# Fitting an antibody Fv to a DUF5615 domain-containing protein

This site on a bacterial DUF5615 domain-containing protein poses a mixed chemical problem. Hydrophobic side chains lie among polar and charged groups, spread over helix, strand and loop, so an antibody must cover the greasy parts without depriving the polar ones of hydrogen bonds. All structures and effects described here are predicted, and none rests on a binding measurement.

Target: MIKFLADENFNNQIVRGILRQNPDIDLVRVQDVNLSGFDDPTVLDWAAKQERIVLTHDVATMITFAYQRIQVGLSMPGLFEVSRRVPVGLAIEEIILIAECSLEGEWEGQVRFLPLR

Starting Fv: VH: QVQLVQSGAEVKKPGSSVKVSCKASGGSFSEYPISWVRQAPGQGLEWMGGILPLLDVTNYAQKFQGRVTITADESTSTAYMELSSLRSEDTAVYYCARDGFGIIGGIIRVDDADIIWGQGTTVTVSS VL: QSALTQPASVSASPGQSITISCTGTSSNIGGGFGVSWYQQHPGKAPKLLIFDVSKRPSGVSHRFSGSKSGNTASLTISGLQAEDEADYYCSSLIPGLKIVFGTGTKVTVL

Modelled complex:
């Protein structure tokens, strides 16, 4: 099953809603793993080593560091942006669907804007 | 064979604004950052800002923050750069350039075929 | 972000090799972000010579090569020819999809 890391500023209502609807989903927050206040390269490196897709509301700076990882041959399991304009319920449904329906490694090297298409 | 075609030369008065267009043809548009770069006579290249339409990301160099606006129209595959409150030192050739870094089908890629410069647009600011 | 530092000019005779340095910081050149090199003849748009530190586009002569060590990228032009007389610029991607350019180097073929 796909694993996630929610960025420090990711909406906690979405995190809680995901875990309430499917408690088997492996989703942790940056603050839960002692990464509070760490820079984007450190967060991305930790996520990659844990084989986790990063969830964020602000992809602008993270995408440059995701690019850097790919350029030097490092793993980037995935980076998903959810706009703050997306209703919480829709974000929850979309992420649960991805977690339940995706193959392992399917999102390697990908940056996606949610909801998909 | 992607091409970037810019709008024609402009002569402007101090205090006015200029809006330069950059049309991409022959390929994908929204998945690539488009940068605006200027070159004053006898000077080097200076990055002004850029846009990645797919992710709705726009960033500006600090020097131009507040005077430059960069936009994109995905339906026409055209980027725009508007520089306001023009002064004589804004006289330059203005280029759009598409970076080789793109997000194609969700995948981050770098490809030499995707690094393209427009032909440049001369903007002259004179009284 | 300050411009990347390049020598103002470099000159050599035909057939010789030259190396142009491009020095930045750990936030740009040293940060593992892409480095590009451009050639510009007078009155022309810049032309890509090297991308991603050392990769050469198709149609670009093997006489051009790129490398990086620490905070310094280098462009080497071997077998210098008259048409290599031009201005050369490096650039680096930096966080936020921003780009910083080098100060430029005029190459003169003696």

Numbering is sequential along each chain. Antibody residues are labeled VH or VL, and all others are the target's. Each mutant is made from the running best, initially the starting Fv, and compared with it.

## VH Leu55Phe and Ile108Ser

Where VH leucine 55 to phenylalanine and VH isoleucine 108 to serine are made, predicted affinity falls steeply, and neither is kept. VH Leu55 normally rests on target Val59, Val111 and Phe113, while VH Ile108 meets Ala66, Tyr67, Ile70 and Val111. The mutant cannot be placed reliably. Serine probably sacrifices hydrophobic burial, though phenylalanine may also crowd its neighbors.

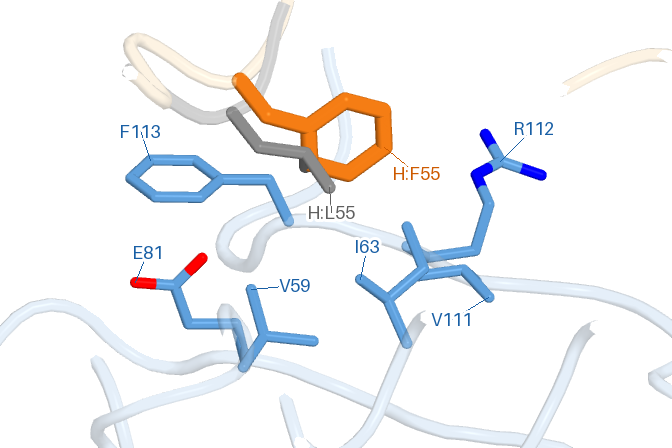
VH leucine 55 to phenylalanine, overlaid on the earlier pose near Val59, Val111 and Phe113, with the old side chain gray, the new orange and the target blue. In every panel, a dashed line is a polar contact in that particular model; the discussion ignores those that don't recur across predictions.

## VL Leu93Pro and Leu97Phe

Against the target, VL leucine 93 to proline with VL leucine 97 to phenylalanine makes for a much worse predicted binder, so the start stands. VL Leu93 ordinarily covers Thr64 and Tyr67, and VL Leu97 touches Ile63 while its backbone hydrogen-bonds to Thr64. No trustworthy pose emerges, perhaps because CDR-L3 is distorted.

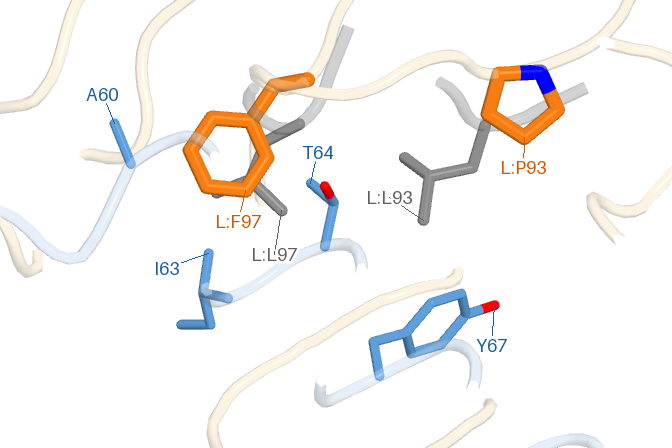
VL leucine 93 to proline and VL leucine 97 to phenylalanine, near Ile63, Thr64 and Tyr67.

## VH Ile107Phe and VL Gly32Phe

When VH isoleucine 107 to phenylalanine and VL glycine 32 to phenylalanine are modeled, the complex is greatly stabilized, and this becomes the running best. VH Phe107 lies against Gln110, as isoleucine does. VL Gly32 only grazes Gln68 and Gln71, whereas the new ring takes over Thr64 and Phe65 from VL Phe33. The backbones of VL Phe33 and VL Ile94 gain hydrogen bonds to Gln68 and Thr64, respectively. The VL loops seem better seated, but neither mutation can be credited alone.

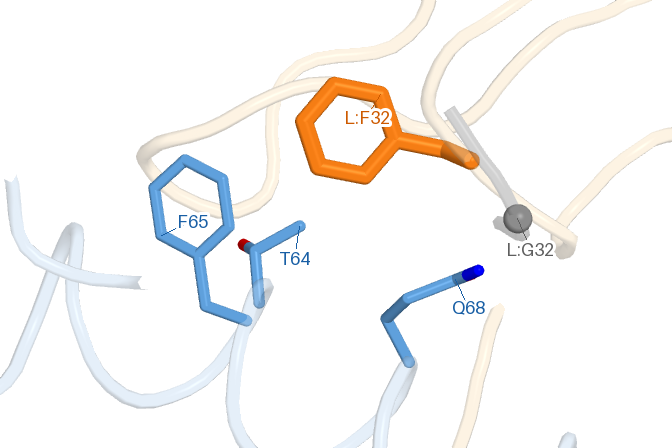
VL glycine 32 to phenylalanine, near Thr64, Phe65 and Gln68.

## VH Phe107Leu and VL Gly96Arg

If VH phenylalanine 107 to leucine and VL glycine 96 to arginine are made, binding is expected to be far poorer, and both are dropped. In the running best, VH Phe107 contacts Gln110 and the VL Gly96 backbone hydrogen-bonds to Thor64. The mutant's pose is uncertain, but arginine may be too bulky for so close an approach.

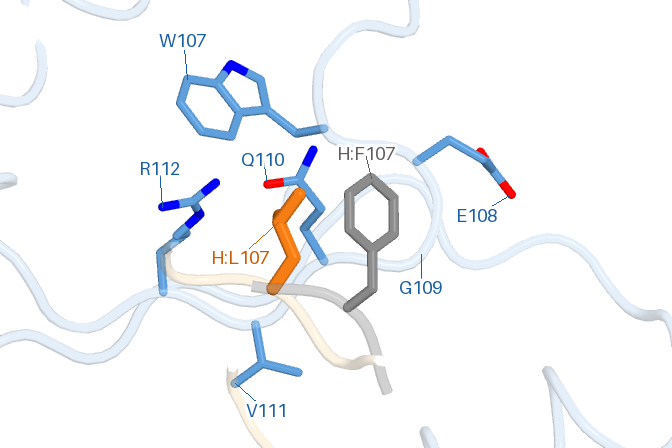
VH phenylalanine 107 to leucine, overlaid on the earlier pose near Gly109 and Gln110.

## VH Leu55Gly, VH Asp112Ala and VL Leu93Phe

With VH leucine 55 to glycine, VH aspartate 112 to alanine and VL leucine 93 to phenylalanine, predicted affinity climbs, and all three carry forward. Glycine gives up the leucine's packing, but VH Leu52, VH Leu54 and VH Ile103 now gather on Phe113, which may repay the loss. VH residue 112 has no steady contact in either form, and VL residue 93 lets go of Thr64 and Tyr67. The individual contributions cannot be separated.

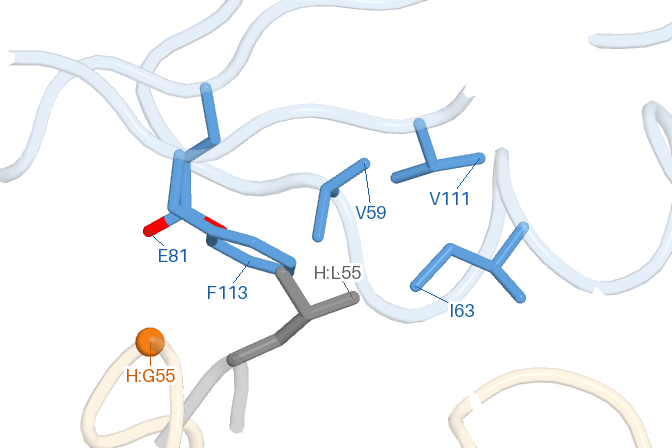
VH leucine 55 to glycine, near Val59, Glu81 and Phe113.

## VH Ile108Tyr and VL Phe32Val

VH isoleucine 108 to tyrosine with VL phenylalanine 32 to valine makes for a much worse binder in the model, and neither is retained. VH Ile108 sits on Tyr67 and Val111, and VL Phe32 by now lies on Gln68 and Val72. Without a dependable mutant pose, I can only suspect a poorly accommodated hydroxyl or lost helix coverage.

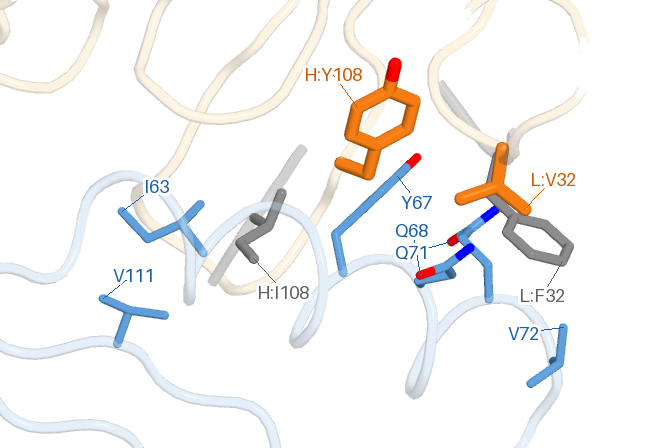
VH isoleucine 108 to tyrosine and VL phenylalanine 32 to valine, overlaid on the earlier pose near Tyr67, Gln68 and Val111.

## VH Gly105Ile and Phe107Leu

When VH glycine 105 to isoleucine and VH phenylalanine 107 to leucine are modeled, the complex is strongly destabilized, and the running best stays. There, the VH Gly105 backbone hydrogen-bonds to Arg112 and VH Phe107 covers Gly109 and Gln110. The mutant finds no convincing placement, possibly because this turn needs glycine's flexibility.

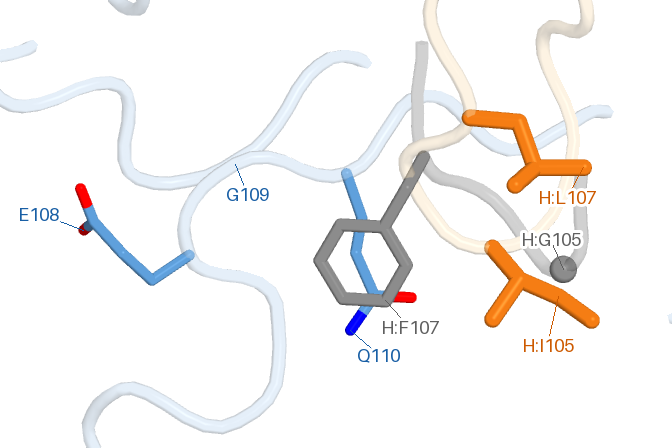
VH glycine 105 to isoleucine and VH phenylalanine 107 to leucine, overlaid on the earlier pose near Gly109 and Gln110.

## VH Ile103Val, VH Phe107Asn and VL Phe33Tyr

If VH isoleucine 103 to valine, VH phenylalanine 107 to asparagine and VL phenylalanine 33 to tyrosine are made, predicted binding is comparable, and none is adopted. Valine keeps Phe113 but loses Ile63 and Val111, asparagine merely brushes Gly109 and Gln110, and tyrosine keeps Thr64 but loses Tyr67. A new hydrogen bond from VH Asp56 to Ser83 may offset the thinner packing.

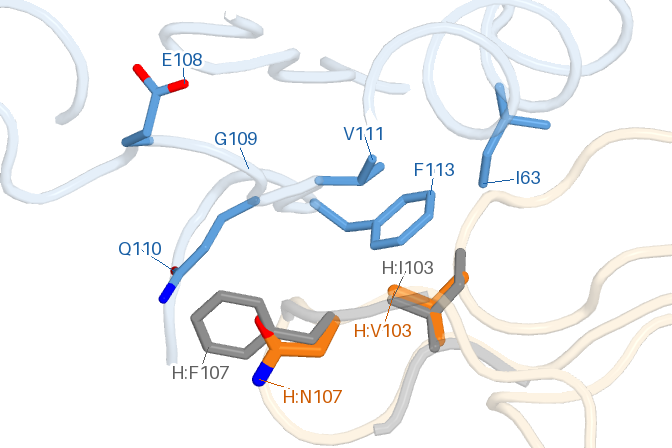
VH isoleucine 103 to valine and VH phenylalanine 107 to asparagine, near Ile63, Gln110 and Phe113.

## VH Asp56His and VL Ile94Leu

Where VH aspartate 56 to histidine and VL isoleucine 94 to leucine are made, predicted affinity is preserved, leaving the running best in place. Histidine replaces a salt bridge to Arg85 with a hydrogen bond and packing, apparently a fair exchange. VL residue 94 skims Thr64 either way.

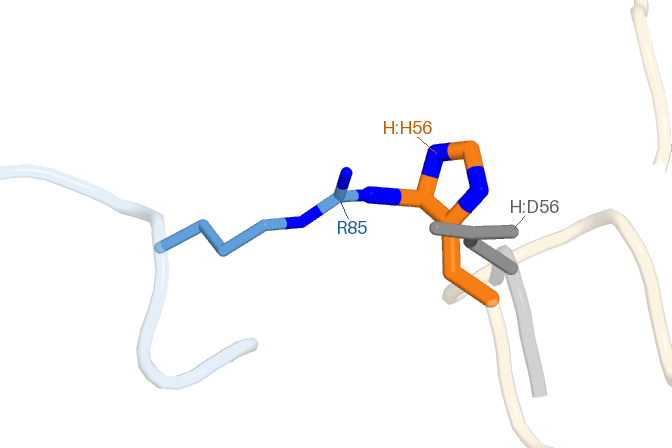
VH aspartate 56 to histidine, beside Arg85.

## VH Phe107His and VL Phe32Asn

VH phenylalanine 107 to histidine with VL phenylalanine 32 to asparagine makes for an essentially unchanged predicted binder, which is not carried forward. Histidine retains Gln110 but not Gly109, and asparagine trades packing on Gln68 and Val72 for glancing contact with Gln68 and Gln71. Neither phenylalanine seems indispensable here.

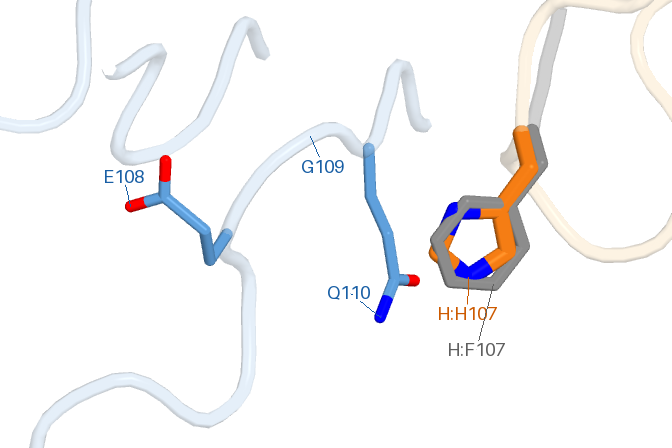
VH phenylalanine 107 to histidine, near Glu108, Gly109 and Gln110.

## VH Asn59Leu, VH Gly106Tyr and VL Gly96Tyr

Modeling VH asparagine 59 to leucine, VH glycine 106 to tyrosine and VL glycine 96 to tyrosine severely destabilizes the complex, and all are discarded. Beforehand, VH Asn59 has no lasting contact, VH Gly106 pairs backbone to backbone with Val111, and VL Gly96 lightly touches Ala60, Thr61 and Thr64. The new pose is unresolved, but either glycine site could lack room for a ring.

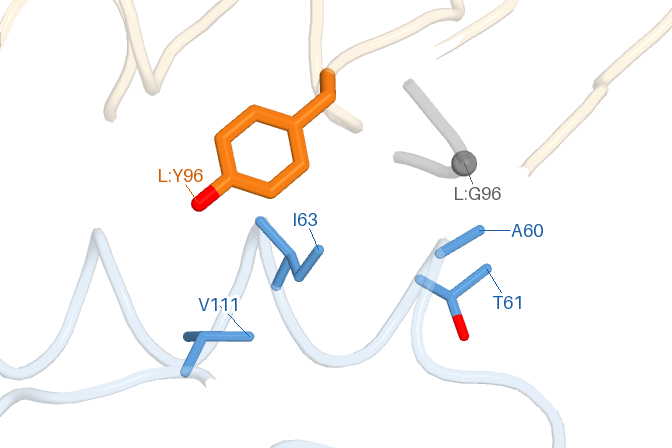
VL glycine 96 to tyrosine, overlaid on the earlier pose near Ala60 and Thr61.

## VH Gly105Phe and VL Ile94Leu

If VH glycine 105 to phenylalanine and VL isoleucine 94 to leucine are made, binding is expected to be much poorer, so neither stays. The hydrogen bond from VH residue 105 to Arg112 dwindles to a light touch, VH Val110 loses Tyr67, and VL Phe32 loses Gln68. VL Leu94 still skims Thr64 and is tolerated in an earlier mutant, so suspicion falls on replacing the glycine.

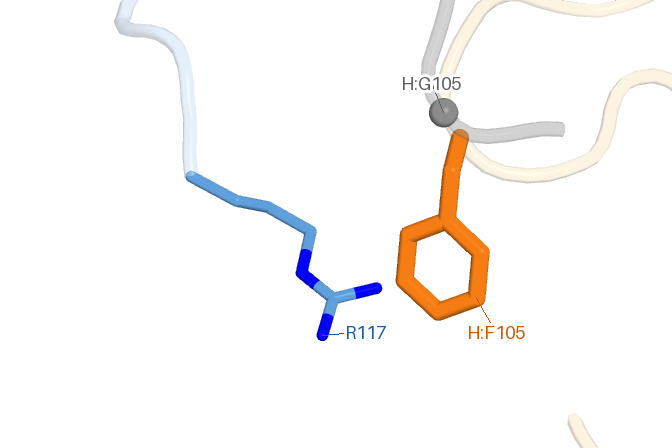
VH glycine 105 to phenylalanine near Arg117, with the old binder overlaid on the new pose.

## VH Asp114Ser and Ile115Phe

Where VH aspartate 114 to serine and VH isoleucine 115 to phenylalanine are made, predicted affinity rises, giving a new running best. Neither position steadily touches the target before or after, so direct contacts do not explain the gain. Elsewhere, VH Asp56 acquires a hydrogen bond to Ser83, which might reflect a small shift in seating.

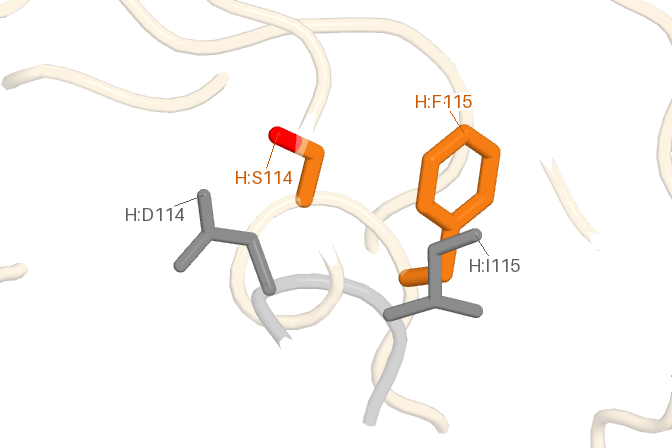
VH aspartate 114 to serine and VH isoleucine 115 to phenylalanine, with no target residue close enough to draw.

## VH Phe107Tyr and VL Gly96Asp

VH phenylalanine 107 to tyrosine with VL glycine 96 to aspartate makes for a far worse predicted binder and is set aside. Tyrosine leaves Gly109 and Gln110, while aspartate meets Thr61 but forfeits glycine's backbone bond to Ala60. The bonds from VH Asp56 to Ser83 and VH Gly105 to Arg112 also disappear, suggesting a widespread disturbance.

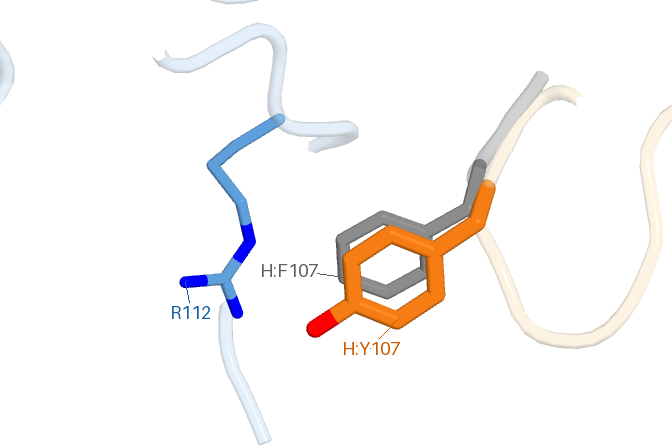
VH phenylalanine 107 to tyrosine near Arg112, with the old binder overlaid on the new pose.

## VH Val110Tyr, VL Phe32Ser and VL Gly96Tyr

When VH valine 110 to tyrosine, VL phenylalanine 32 to serine and VL glycine 96 to tyrosine are modeled, the complex is greatly destabilized, and the running best holds. VH residue 110 loosens on Tyr67, serine keeps Gln68 but not Val72, and VL residue 96 again loses its backbone bond to Ala60. Any of these could contribute.

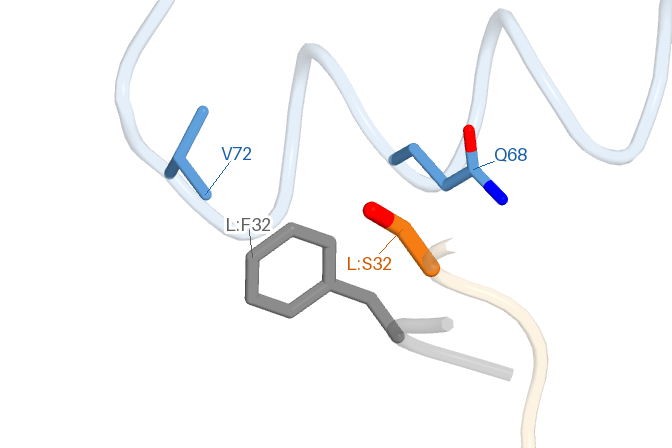
VL phenylalanine 32 to serine, near Gln68 and Val72.

## VH Ile108Phe, VL Phe32Gln and VL Phe33Val

If VH isoleucine 108 to phenylalanine, VL phenylalanine 32 to glutamine and VL phenylalanine 33 to valine are made, predicted binding is comparable, and the running best is unchanged. VH Phe108 keeps Ile63, Tyr67 and Val111 and adds Ala66 and Ile70. Glutamine swaps packing for a hydrogen bond to Gln68, and VL residue 33 moves from Thr64 to Tyr67 and Gln71. Losses elsewhere, including VH Ile103 on Phe113 and the Ser83 bond, may cancel the gains.

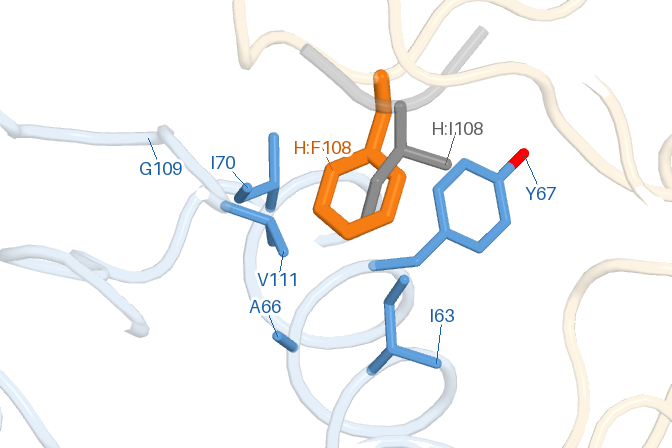
VH isoleucine 108 to phenylalanine, near Ile63, Ala66, Tyr67, Ile70 and Val111.

## The resulting Fv

The overall best carries VH Gly55, VH Phe107, VH Ala112, VH Ser114, VH Phe115, VL Phe32 and VL Phe93. It is predicted to bind far better than the start, through a confidently modeled interface.

Final Fv: VH: QVQLVQSGAEVKKPGSSVKVSCKASGGSFSEYPISWVRQAPGQGLEWMGGILPLGDVTNYAQKFQGRVTITADESTSTAYMELSSLRSEDTAVYYCARDGFGIIGGFIRVDAASFIWGQGTTVTVSS VL: QSALTQPASVSASPGQSITISCTGTSSNIGGFFGVSWYQQHPGKAPKLLIFDVSKRPSGVSHRFSGSKSGNTASLTISGLQAEDEADYYCSSFIPGLKIVFGTGTKVTVL

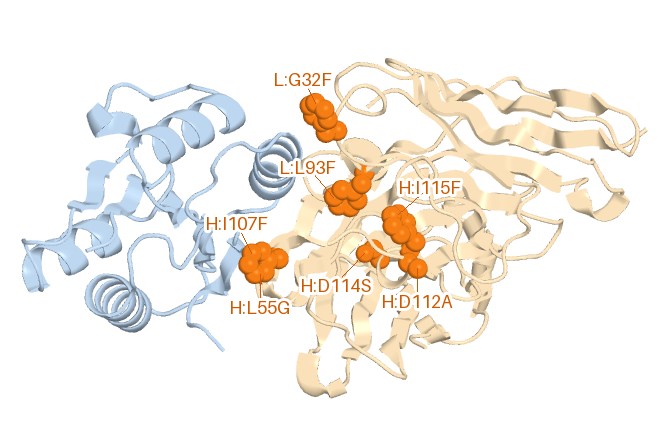
The whole final complex, with the target pale blue, the binder pale orange and side chains that differ from the start as orange spheres.

## What this target wants

The predictions favor a hydrophobic center, with VH Phe101, VH Ile103, VH Ile108 and VH Val110 covering Ile63, Tyr67, Val111 and Phe113. At VH 108, isoleucine or phenylalanine suits, whereas serine and tyrosine appear only in much poorer mutants. In CDR-H2, the favored arrangement has VH Gly55, with VH Leu52 and VH Leu54 on Phe113 and aspartate or histidine at VH 56 facing Arg85.

Along the helix and the loop before it, VL Phe33, VL Pro95 and VL Leu97 supply nonpolar packing. VH 107 and VL 32 carry phenylalanine in the best design, but both accept some polar replacements.

Above all, the predictions favor keeping VH Gly105, VH Gly106 and VL Gly96, whose backbones hydrogen-bond to Arg112, Val111 and Ala60, respectively. Every mutant that puts a side chain on one of them fares far worse, although always alongside other mutations.